Student: Which surface of the target, a DHH family phosphoesterase from Lactobacillales, does this nanobody cover?

Target: MTIYSTIIEKIREYDTIIIHRHQRPDPDAVGSQVGLQKLLQKNFPEKTIKVTGFNEPNLAWMAEMDQVSDQDYQGALVIVTDTANTARVDDDRYTQGDFLIKID

Starting nanobody: QVQLAESGGGLVQAGGSLRLSCAASGRDYSINPTGWFRQAPGKERDFVAGIGWSRGRPYYADSVKGRFTITRDNYKNTLYLQMDSLKPEDTAVYYCKGLASDLGELFGEAVWGQGTLVTVSS

Modelled complex:
Amino acid sequence: MTIYSTIIEKIREYDTIIIHRHQRPDPDAVGSQVGLQKLLQKNFPEKTIKVTGFNEPNLAWMAEMDQVSDQDYQGALVIVTDTANTARVDDDRYTQGDFLIKID
Amino acid sequence: QVQLAESGGGLVQAGGSLRLSCAASGRDYSINPTGWFRQAPGKERDFVAGIGWSRGRPYYADSVKGRFTITRDNYKNTLYLQMDSLKPEDTAVYYCKGLASDLGELFGEAVWGQGTLVTVSS
């Protein structure tokens, strides 16, 4: 099974997906995170797709992050975008879901 | 397959304290404990406490805030739950949850311990 087919399989498997990003994002990081959210919402309108992280004031015009409770992680797929280094992930809860995918 | 081991459960009177521990088998650092859950008889498994991996920030269910403290010893790869001011409604099997890394850390899957029973008598 390829890396990409595994990603697609997991996306299809979970009803809730929580998307994380690195600290101190630039517009490309927020754009990638929210872009993935919108893509998944369009293709899977029945799923709950949330984005989390600190709302940077200078990037608020692009998007506001969702409210993500600690309980939301139960039964959730967690996707971390735009970093290989998880030490820099903005919301520190990225390990609390049922499955973790890191997309670089 | 159980790759996390909880300990420290037991019988305690209301108002008492217990400390739970959770360690990966053989100090396997590909398995990282991240949180505590509990399941009372006939109930679903509920979140109790978690700790952020990168910065160690603790977070708690409302029902345990101020009474429970989660900590992590990174050297031992061990997660602790200090439970103070215990109440009969805290009676449950307590489970440790962790994340097992896969495919060069691109993927991680949740793993659970076997559970440890905590009984709080009135």

Tutor: It covers a strand, the loops preceding it and nearby helices. Numbering is sequential along each chain, not by an antibody scheme. Every structure and effect on binding here is computed, not measured.

Student: Binder Gly52 in CDR2 grazes target Asp92; in CDR3, Leu99 packs against target Thr95 and Leu100, and Gly108 pairs backbones with Leu100. Is G52D+L99F+G108R a gain-of-affinity combination?

Tutor: No, predicted affinity falls sharply, and no reliable pose emerges. Enlarging both glycines may crowd the interface.

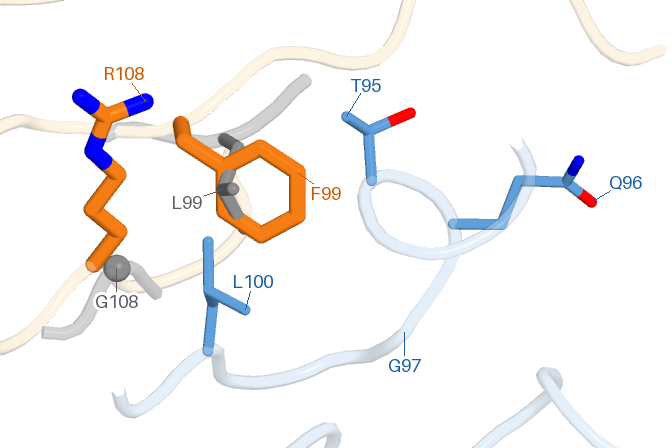
L99F and G108R near target Thr95 and Leu100, with old side chains gray, new ones orange and target residues blue. Here and below, any dashes link polar atoms that lie close in one sampled model; the text goes by what most predictions agree on, which may be fewer bonds.

Student: In CDR2, Ser54 hydrogen-bonds to target Thr86, Asp92 and Tyr94, Gly56 brushes Asp92, and Tyr59 contacts Asp70, Arg93 and Gln96. Tell me whether S54R+G56H+Y59M gains or loses affinity.

Tutor: Neither; predicted affinity is essentially unchanged. Arg54 trades the Thr86 and Tyr94 bonds for one to Ala87, and Met59 keeps tyrosine's packing without its bond to Gln96. Those bonds seem replaceable.

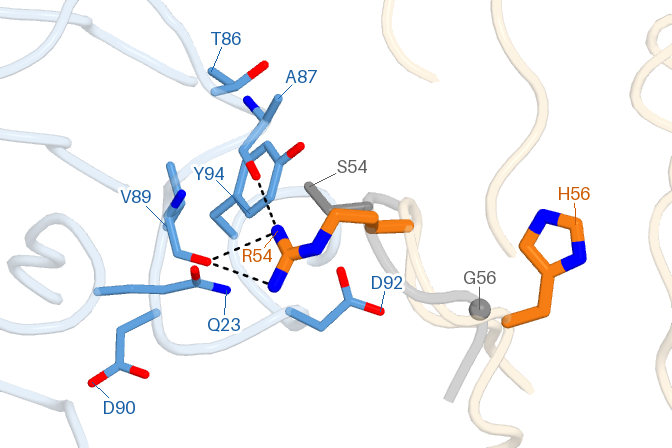
S54R and G56H near target Ala87 and Asp92.

Student: Beside Ser54, binder Arg55 bonds to target Val89, Asp90 and Asp92. Say whether S54D+R55Y raises binding.

Tutor: It does in the prediction, becoming the baseline. Both new residues only skim target Arg88, and several hydrogen bonds vanish, so the contacts don't explain the gain.

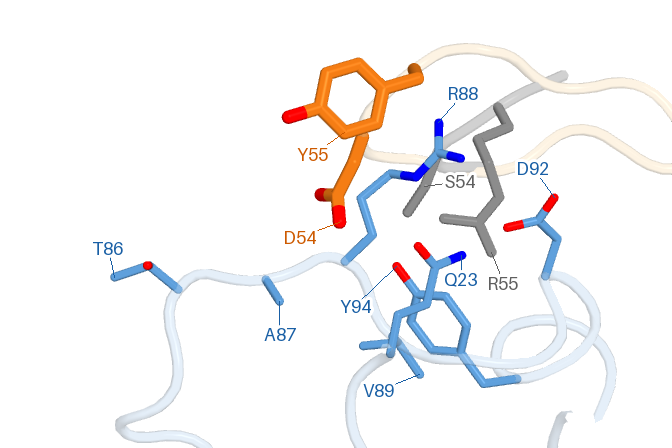
S54D and R55Y near target Arg88 and Tyr94.

Student: Binder Tyr59 bonds to target Gln96, and Lys97 in CDR3 to the backbone of Gln96 and Gly97. Does Y59E+K97S improve affinity?

Tutor: No, modelled affinity drops steeply, leaving no dependable pose. Serine is probably too short for lysine's bonds, and glutamate may be repelled by target Asp70 and Asp92.

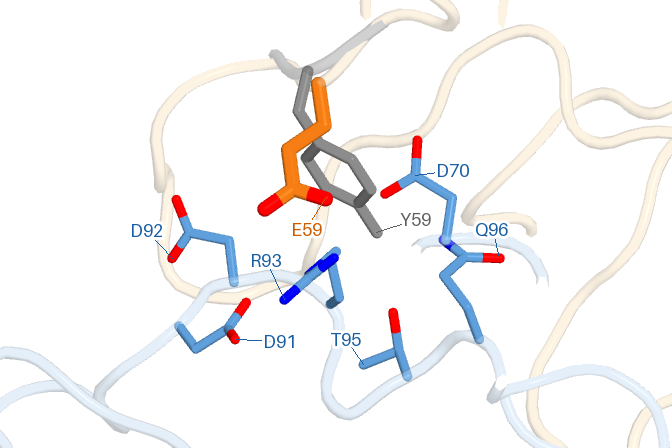
Y59E laid onto the earlier pose, near target Asp70, Asp92 and Gln96.

Student: Binder Gly35 in CDR1 grazes target Gln96, Asp54 skims Arg88, and Phe107 in CDR3 nestles among target Ile3, Thr6, Ile7, Phe99 and Ile101. Does G35E+D54E+F107Y gain or lose affinity?

Tutor: It loses heavily in the prediction, with no trustworthy pose. A hydroxyl may suit that greasy pocket poorly, though either glutamate could be responsible.

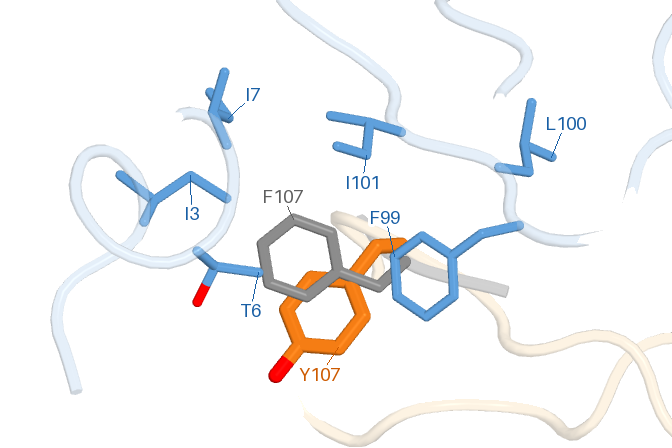
F107Y among target Ile3, Ile7, Phe99 and Ile101.

Student: Binder Trp53 and Leu99 both rest on target Thr95 and Leu100, while Leu106 pairs backbones with Lys102. Say whether W53A+L99M+L106Y raises binding.

Tutor: It does, computationally, and becomes the baseline. Ala53 meets target Tyr94, Met99 retains Thr95, and Tyr106 keeps the pairing while reaching Ile3. That added hydrophobic contact may help, but no substitution is isolated.

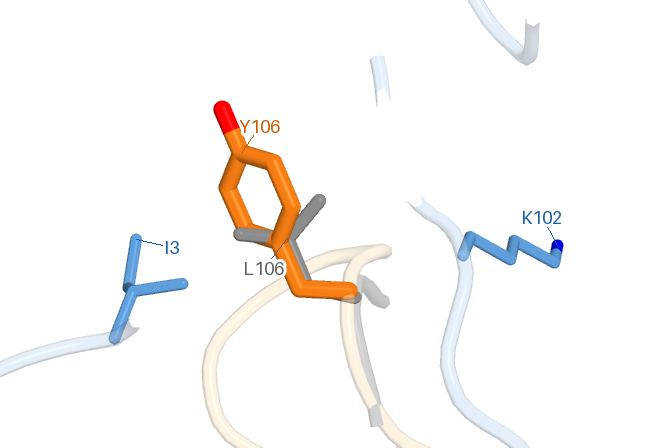
L106Y near target Ile3 and Lys102.

Student: Binder Thr34 in CDR1 bonds through its backbone to target Gln96; in CDR3, Asp102 has no steady partner and Glu105 grazes target Lys102. Is T34D+D102E+E105G an affinity gain?

Tutor: No, computed affinity stays about level. Asp34 bonds to target Thr95 instead, plausibly an even trade, and the other two remain peripheral.

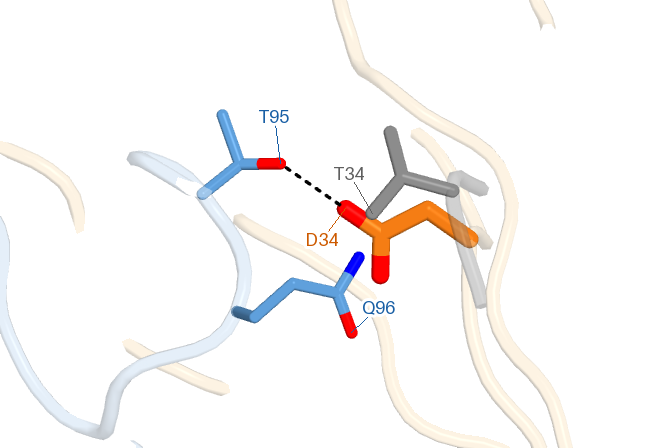
T34D near target Thr95 and Gln96.

Student: Binder Gly52 still brushes target Asp92, and Lys97 bonds to Gln96 and Gly97. Tell me whether G52R+K97Q gains or loses affinity.

Tutor: Predicted affinity collapses, and no convincing pose forms. Arginine may not fit, and glutamine lacks lysine's charge for attracting backbone carbonyls.

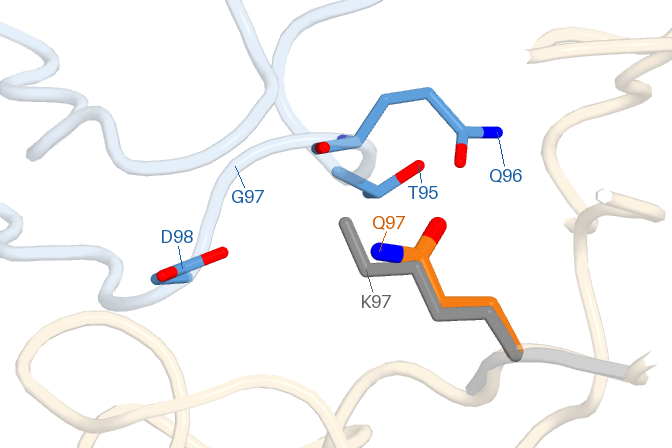
K97Q laid onto the earlier pose, near target Gln96, Gly97 and Asp98.

Student: Binder Gly52 and Tyr59 touch target Asp92, Tyr59 also holds Gln96, and Gly108 pairs with Leu100. Say whether G52L+Y59S+G108D raises binding.

Tutor: It doesn't; it lowers predicted binding. Leu52 lies against target Asp92, Arg93 and Gln96, Ser59 barely reaches Asp70, and Asp108 adds a salt bridge to Lys102. Binder Thr34 loses its Gln96 bond, perhaps because leucine shifts the loops.

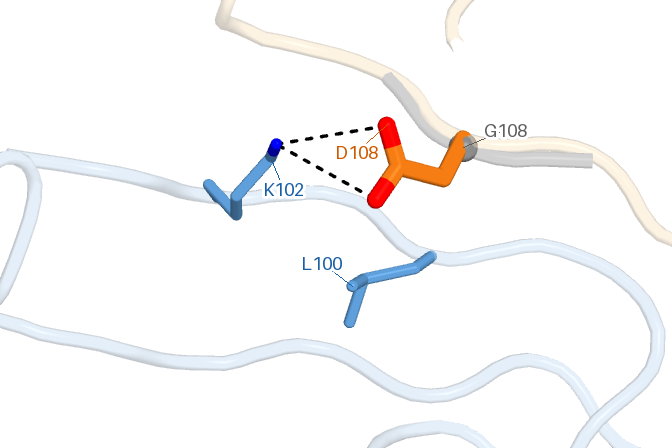
G108D near target Leu100 and Lys102.

Student: Binder Gly52 and Glu105 lightly touch target Asp92 and Lys102, respectively. Does G52F+E105S bring an affinity gain?

Tutor: No, modelled affinity falls greatly. Phe52 presses on target Asp92 and Tyr94, while binder Asp54 leaves Arg88. Ser105 stays peripheral, so crowding at 52 is the likelier cause.

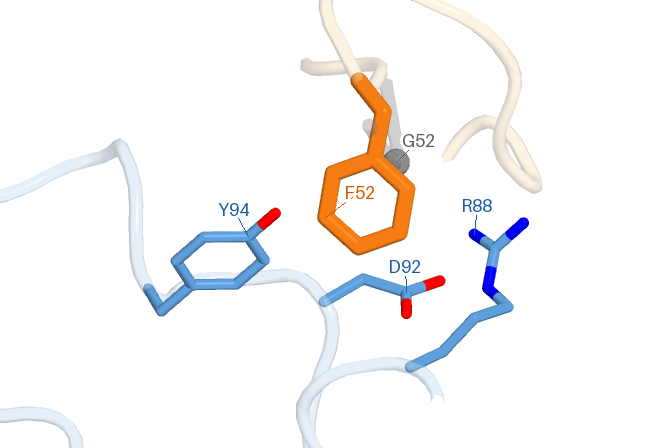
G52F near target Arg88, Asp92 and Tyr94.

Student: Binder Gly52 and Arg57, both in CDR2, skim target Asp92. Does G52L+R57W gain or lose affinity?

Tutor: It loses substantially in the prediction. Leu52 contacts target Asp92 and Arg93, and Trp57 finds no steady partner. Binder Asp54 ends up near the like-charged Asp92, perhaps reflecting a displaced loop.

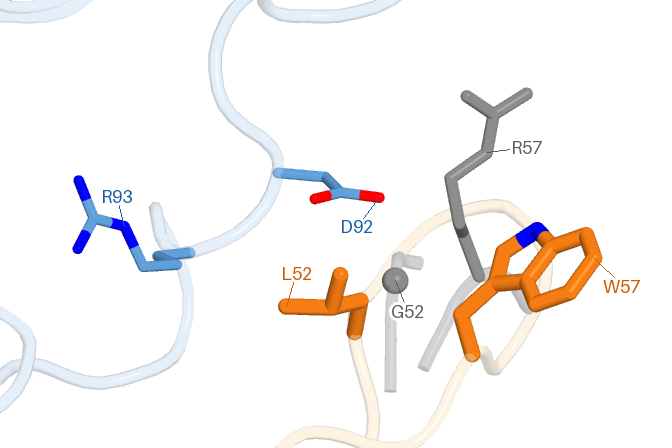
G52L and R57W near target Asp92 and Arg93.

Student: Binder Gly35 grazes target Gln96, and Asp54 now leans on Arg88. Say whether G35P+D54K raises binding.

Tutor: It doesn't; computed binding is far lower. Lys54 bonds to target Ala87, and Pro35 pushes against Gln96, which loses its bonds to binder Thr34 and Tyr59. Arginine was tolerated at 54, making proline the stronger suspect.

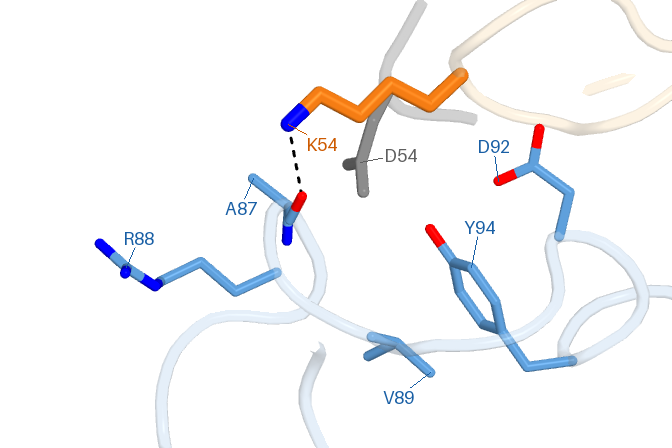
D54K near target Ala87 and Arg88.

Student: Binder Gly50 in CDR2 brushes target Gln96, and Phe107 fills the hydrophobic pocket. Is G50L+F107D a gain-of-affinity pair?

Tutor: No, it reduces predicted affinity. Asp107 bonds to target Lys102's backbone but gives up the pocket, and Leu50 takes over from binder Tyr59 against Gln96. Losing the ring's burial probably costs something.

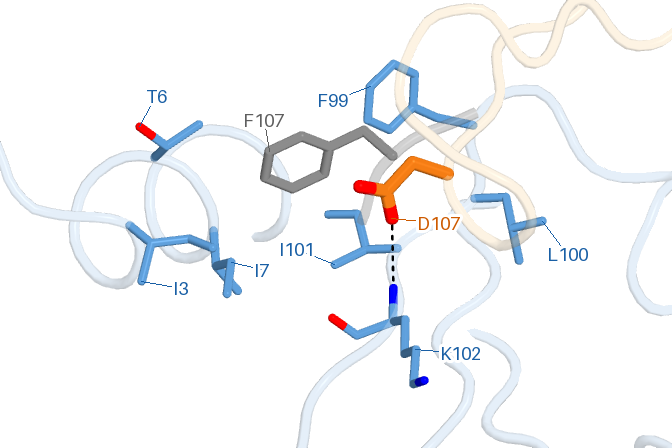
F107D near target Ile7, Phe99, Ile101 and Lys102.

Student: Binder Arg57 skims target Asp92, while Tyr59 covers Asp92, Arg93 and Gln96. Tell me whether R57L+Y59G gains or loses affinity.

Tutor: It gains predicted affinity and becomes the baseline. Gly59 scarcely touches target Asp70, but the backbones of binder Gly56 and Leu57 now bond to Asp92. Removing the ring may let CDR2 settle closer.

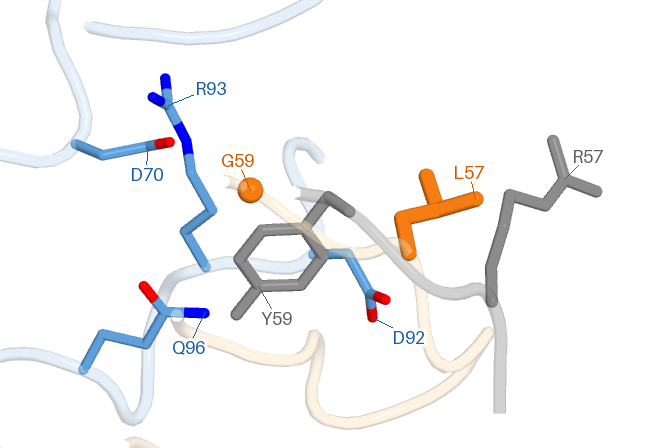
R57L and Y59G near target Asp70, Asp92 and Gln96.

Student: Binder Thr34 now rests on target Thr95, and Gly59 grazes Asp70. Say whether T34D+G59Y raises binding.

Tutor: It doesn't; it lowers modelled binding. Asp34 bonds to target Thr95 and Gln96, and Tyr59 regains Arg93 and Gln96. However, binder Ile51 and Gly56 lose backbone bonds, suggesting that CDR2 is unseated.

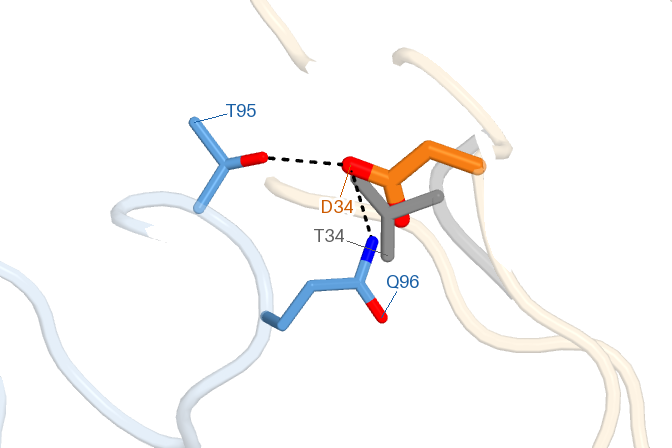
T34D beside target Thr95 and Gln96.

Student: Binder Thr34 touches target Thr95, and Glu109 in CDR3 lies on target Phe99. Is T34D+E109V an affinity gain?

Tutor: No, predicted affinity hardly moves. Val109 keeps the Phe99 contact, which apparently needs no charge. Asp34 bonds to Thr95, perhaps offsetting binder Lys97's lost salt bridge to target Asp98.

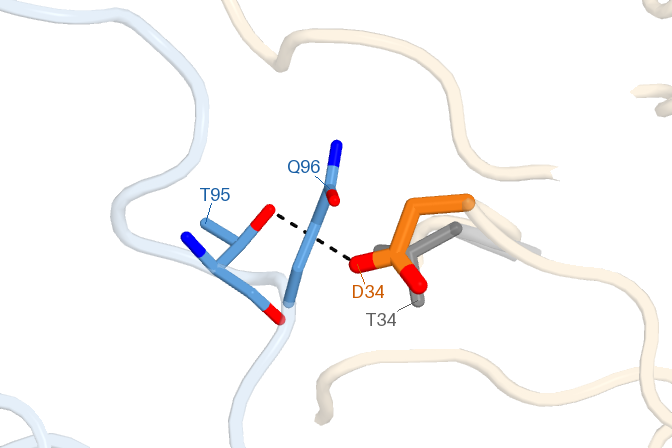
T34D with target Thr95 and Gln96.

Student: Binder Thr34 meets target Thr95, and Glu105 brushes Lys102. Does T34D+E105G gain or lose affinity?

Tutor: Neither; computed affinity is about the same. Asp34 again bonds to Thr95 as Lys97 loses its salt bridge. Gly105 still grazes Lys102, so that side chain seems dispensable.

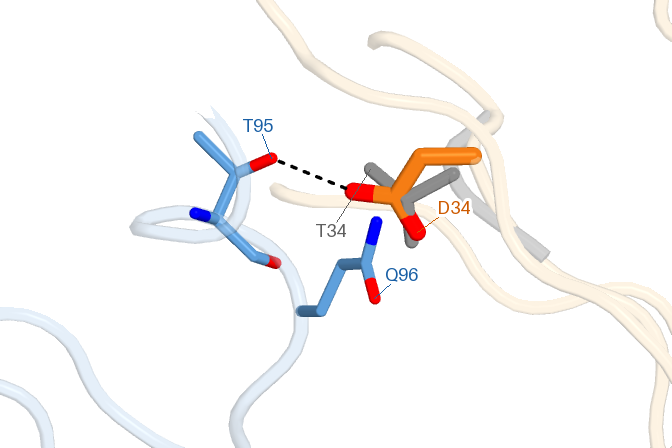
T34D alongside target Thr95 and Gln96.

Student: Binder Thr34 touches target Thr95, Leu57's backbone bonds to Asp92, and Gly59 skims Asp70. Say whether T34D+L57T+G59Y raises binding.

Tutor: It doesn't; predicted binding falls. Asp34 bonds to Thr95 and Gln96, and Tyr59 packs against Asp70 and Arg93, but binder Gly56 and Thr57 let go of Asp92. Since T34D designs hold level without tyrosine, the restored ring is the likely cost.

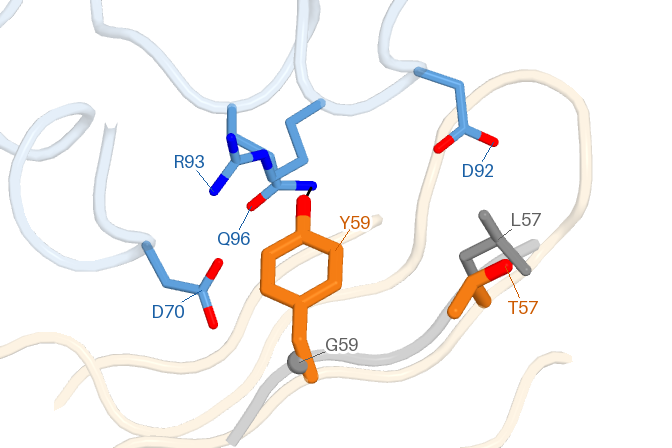
G59Y and L57T near target Asp70, Asp92 and Arg93.

Student: Which design is best overall?

Tutor: The one carrying W53A+S54D+R55Y+R57L+Y59G+L99M+L106Y, with a confident modelled interface and far better predicted binding than the start.

Final nanobody: QVQLAESGGGLVQAGGSLRLSCAASGRDYSINPTGWFRQAPGKERDFVAGIGADYGLPGYADSVKGRFTITRDNYKNTLYLQMDSLKPEDTAVYYCKGMASDLGEYFGEAVWGQGTLVTVSS

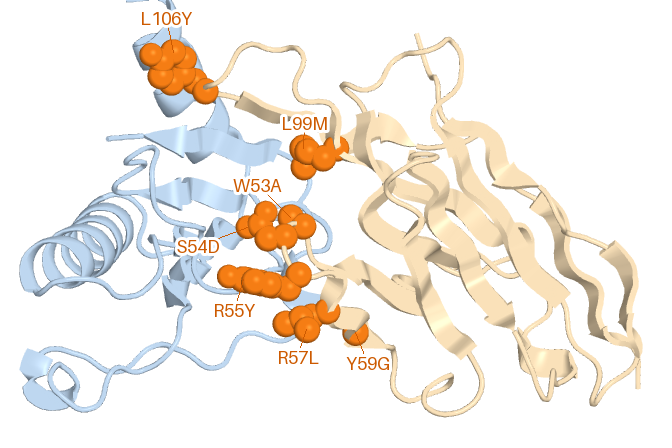
The final complex, with the target pale blue, the binder pale orange and side chains that differ from the start as orange spheres.

Student: What does this target want from a binder?

Tutor: The predictions favor a CDR3 whose backbone at 106, 108 and 110 pairs with target Lys102, Leu100 and Asp98. They favor Phe107 in the hydrophobic pocket, Tyr106 against target Ile3, Met99 over Thr95 and Leu100, and Lys97 reaching Gln96, Gly97 and Asp98.

In CDR2, they favor backbone bonds from positions 53 to 57 to target Asp92, with a small Ala53, Asp54 and Tyr55 against Arg88, and Gly59 alongside Leu57. Binder positions 34, 105 and 109 appear tolerant.

They disfavor enlarging binder Gly35, Gly50, Gly52 or Gly108, replacing Lys97, and making position 107 polar, although each of those changes comes with others, so individual blame remains an inference.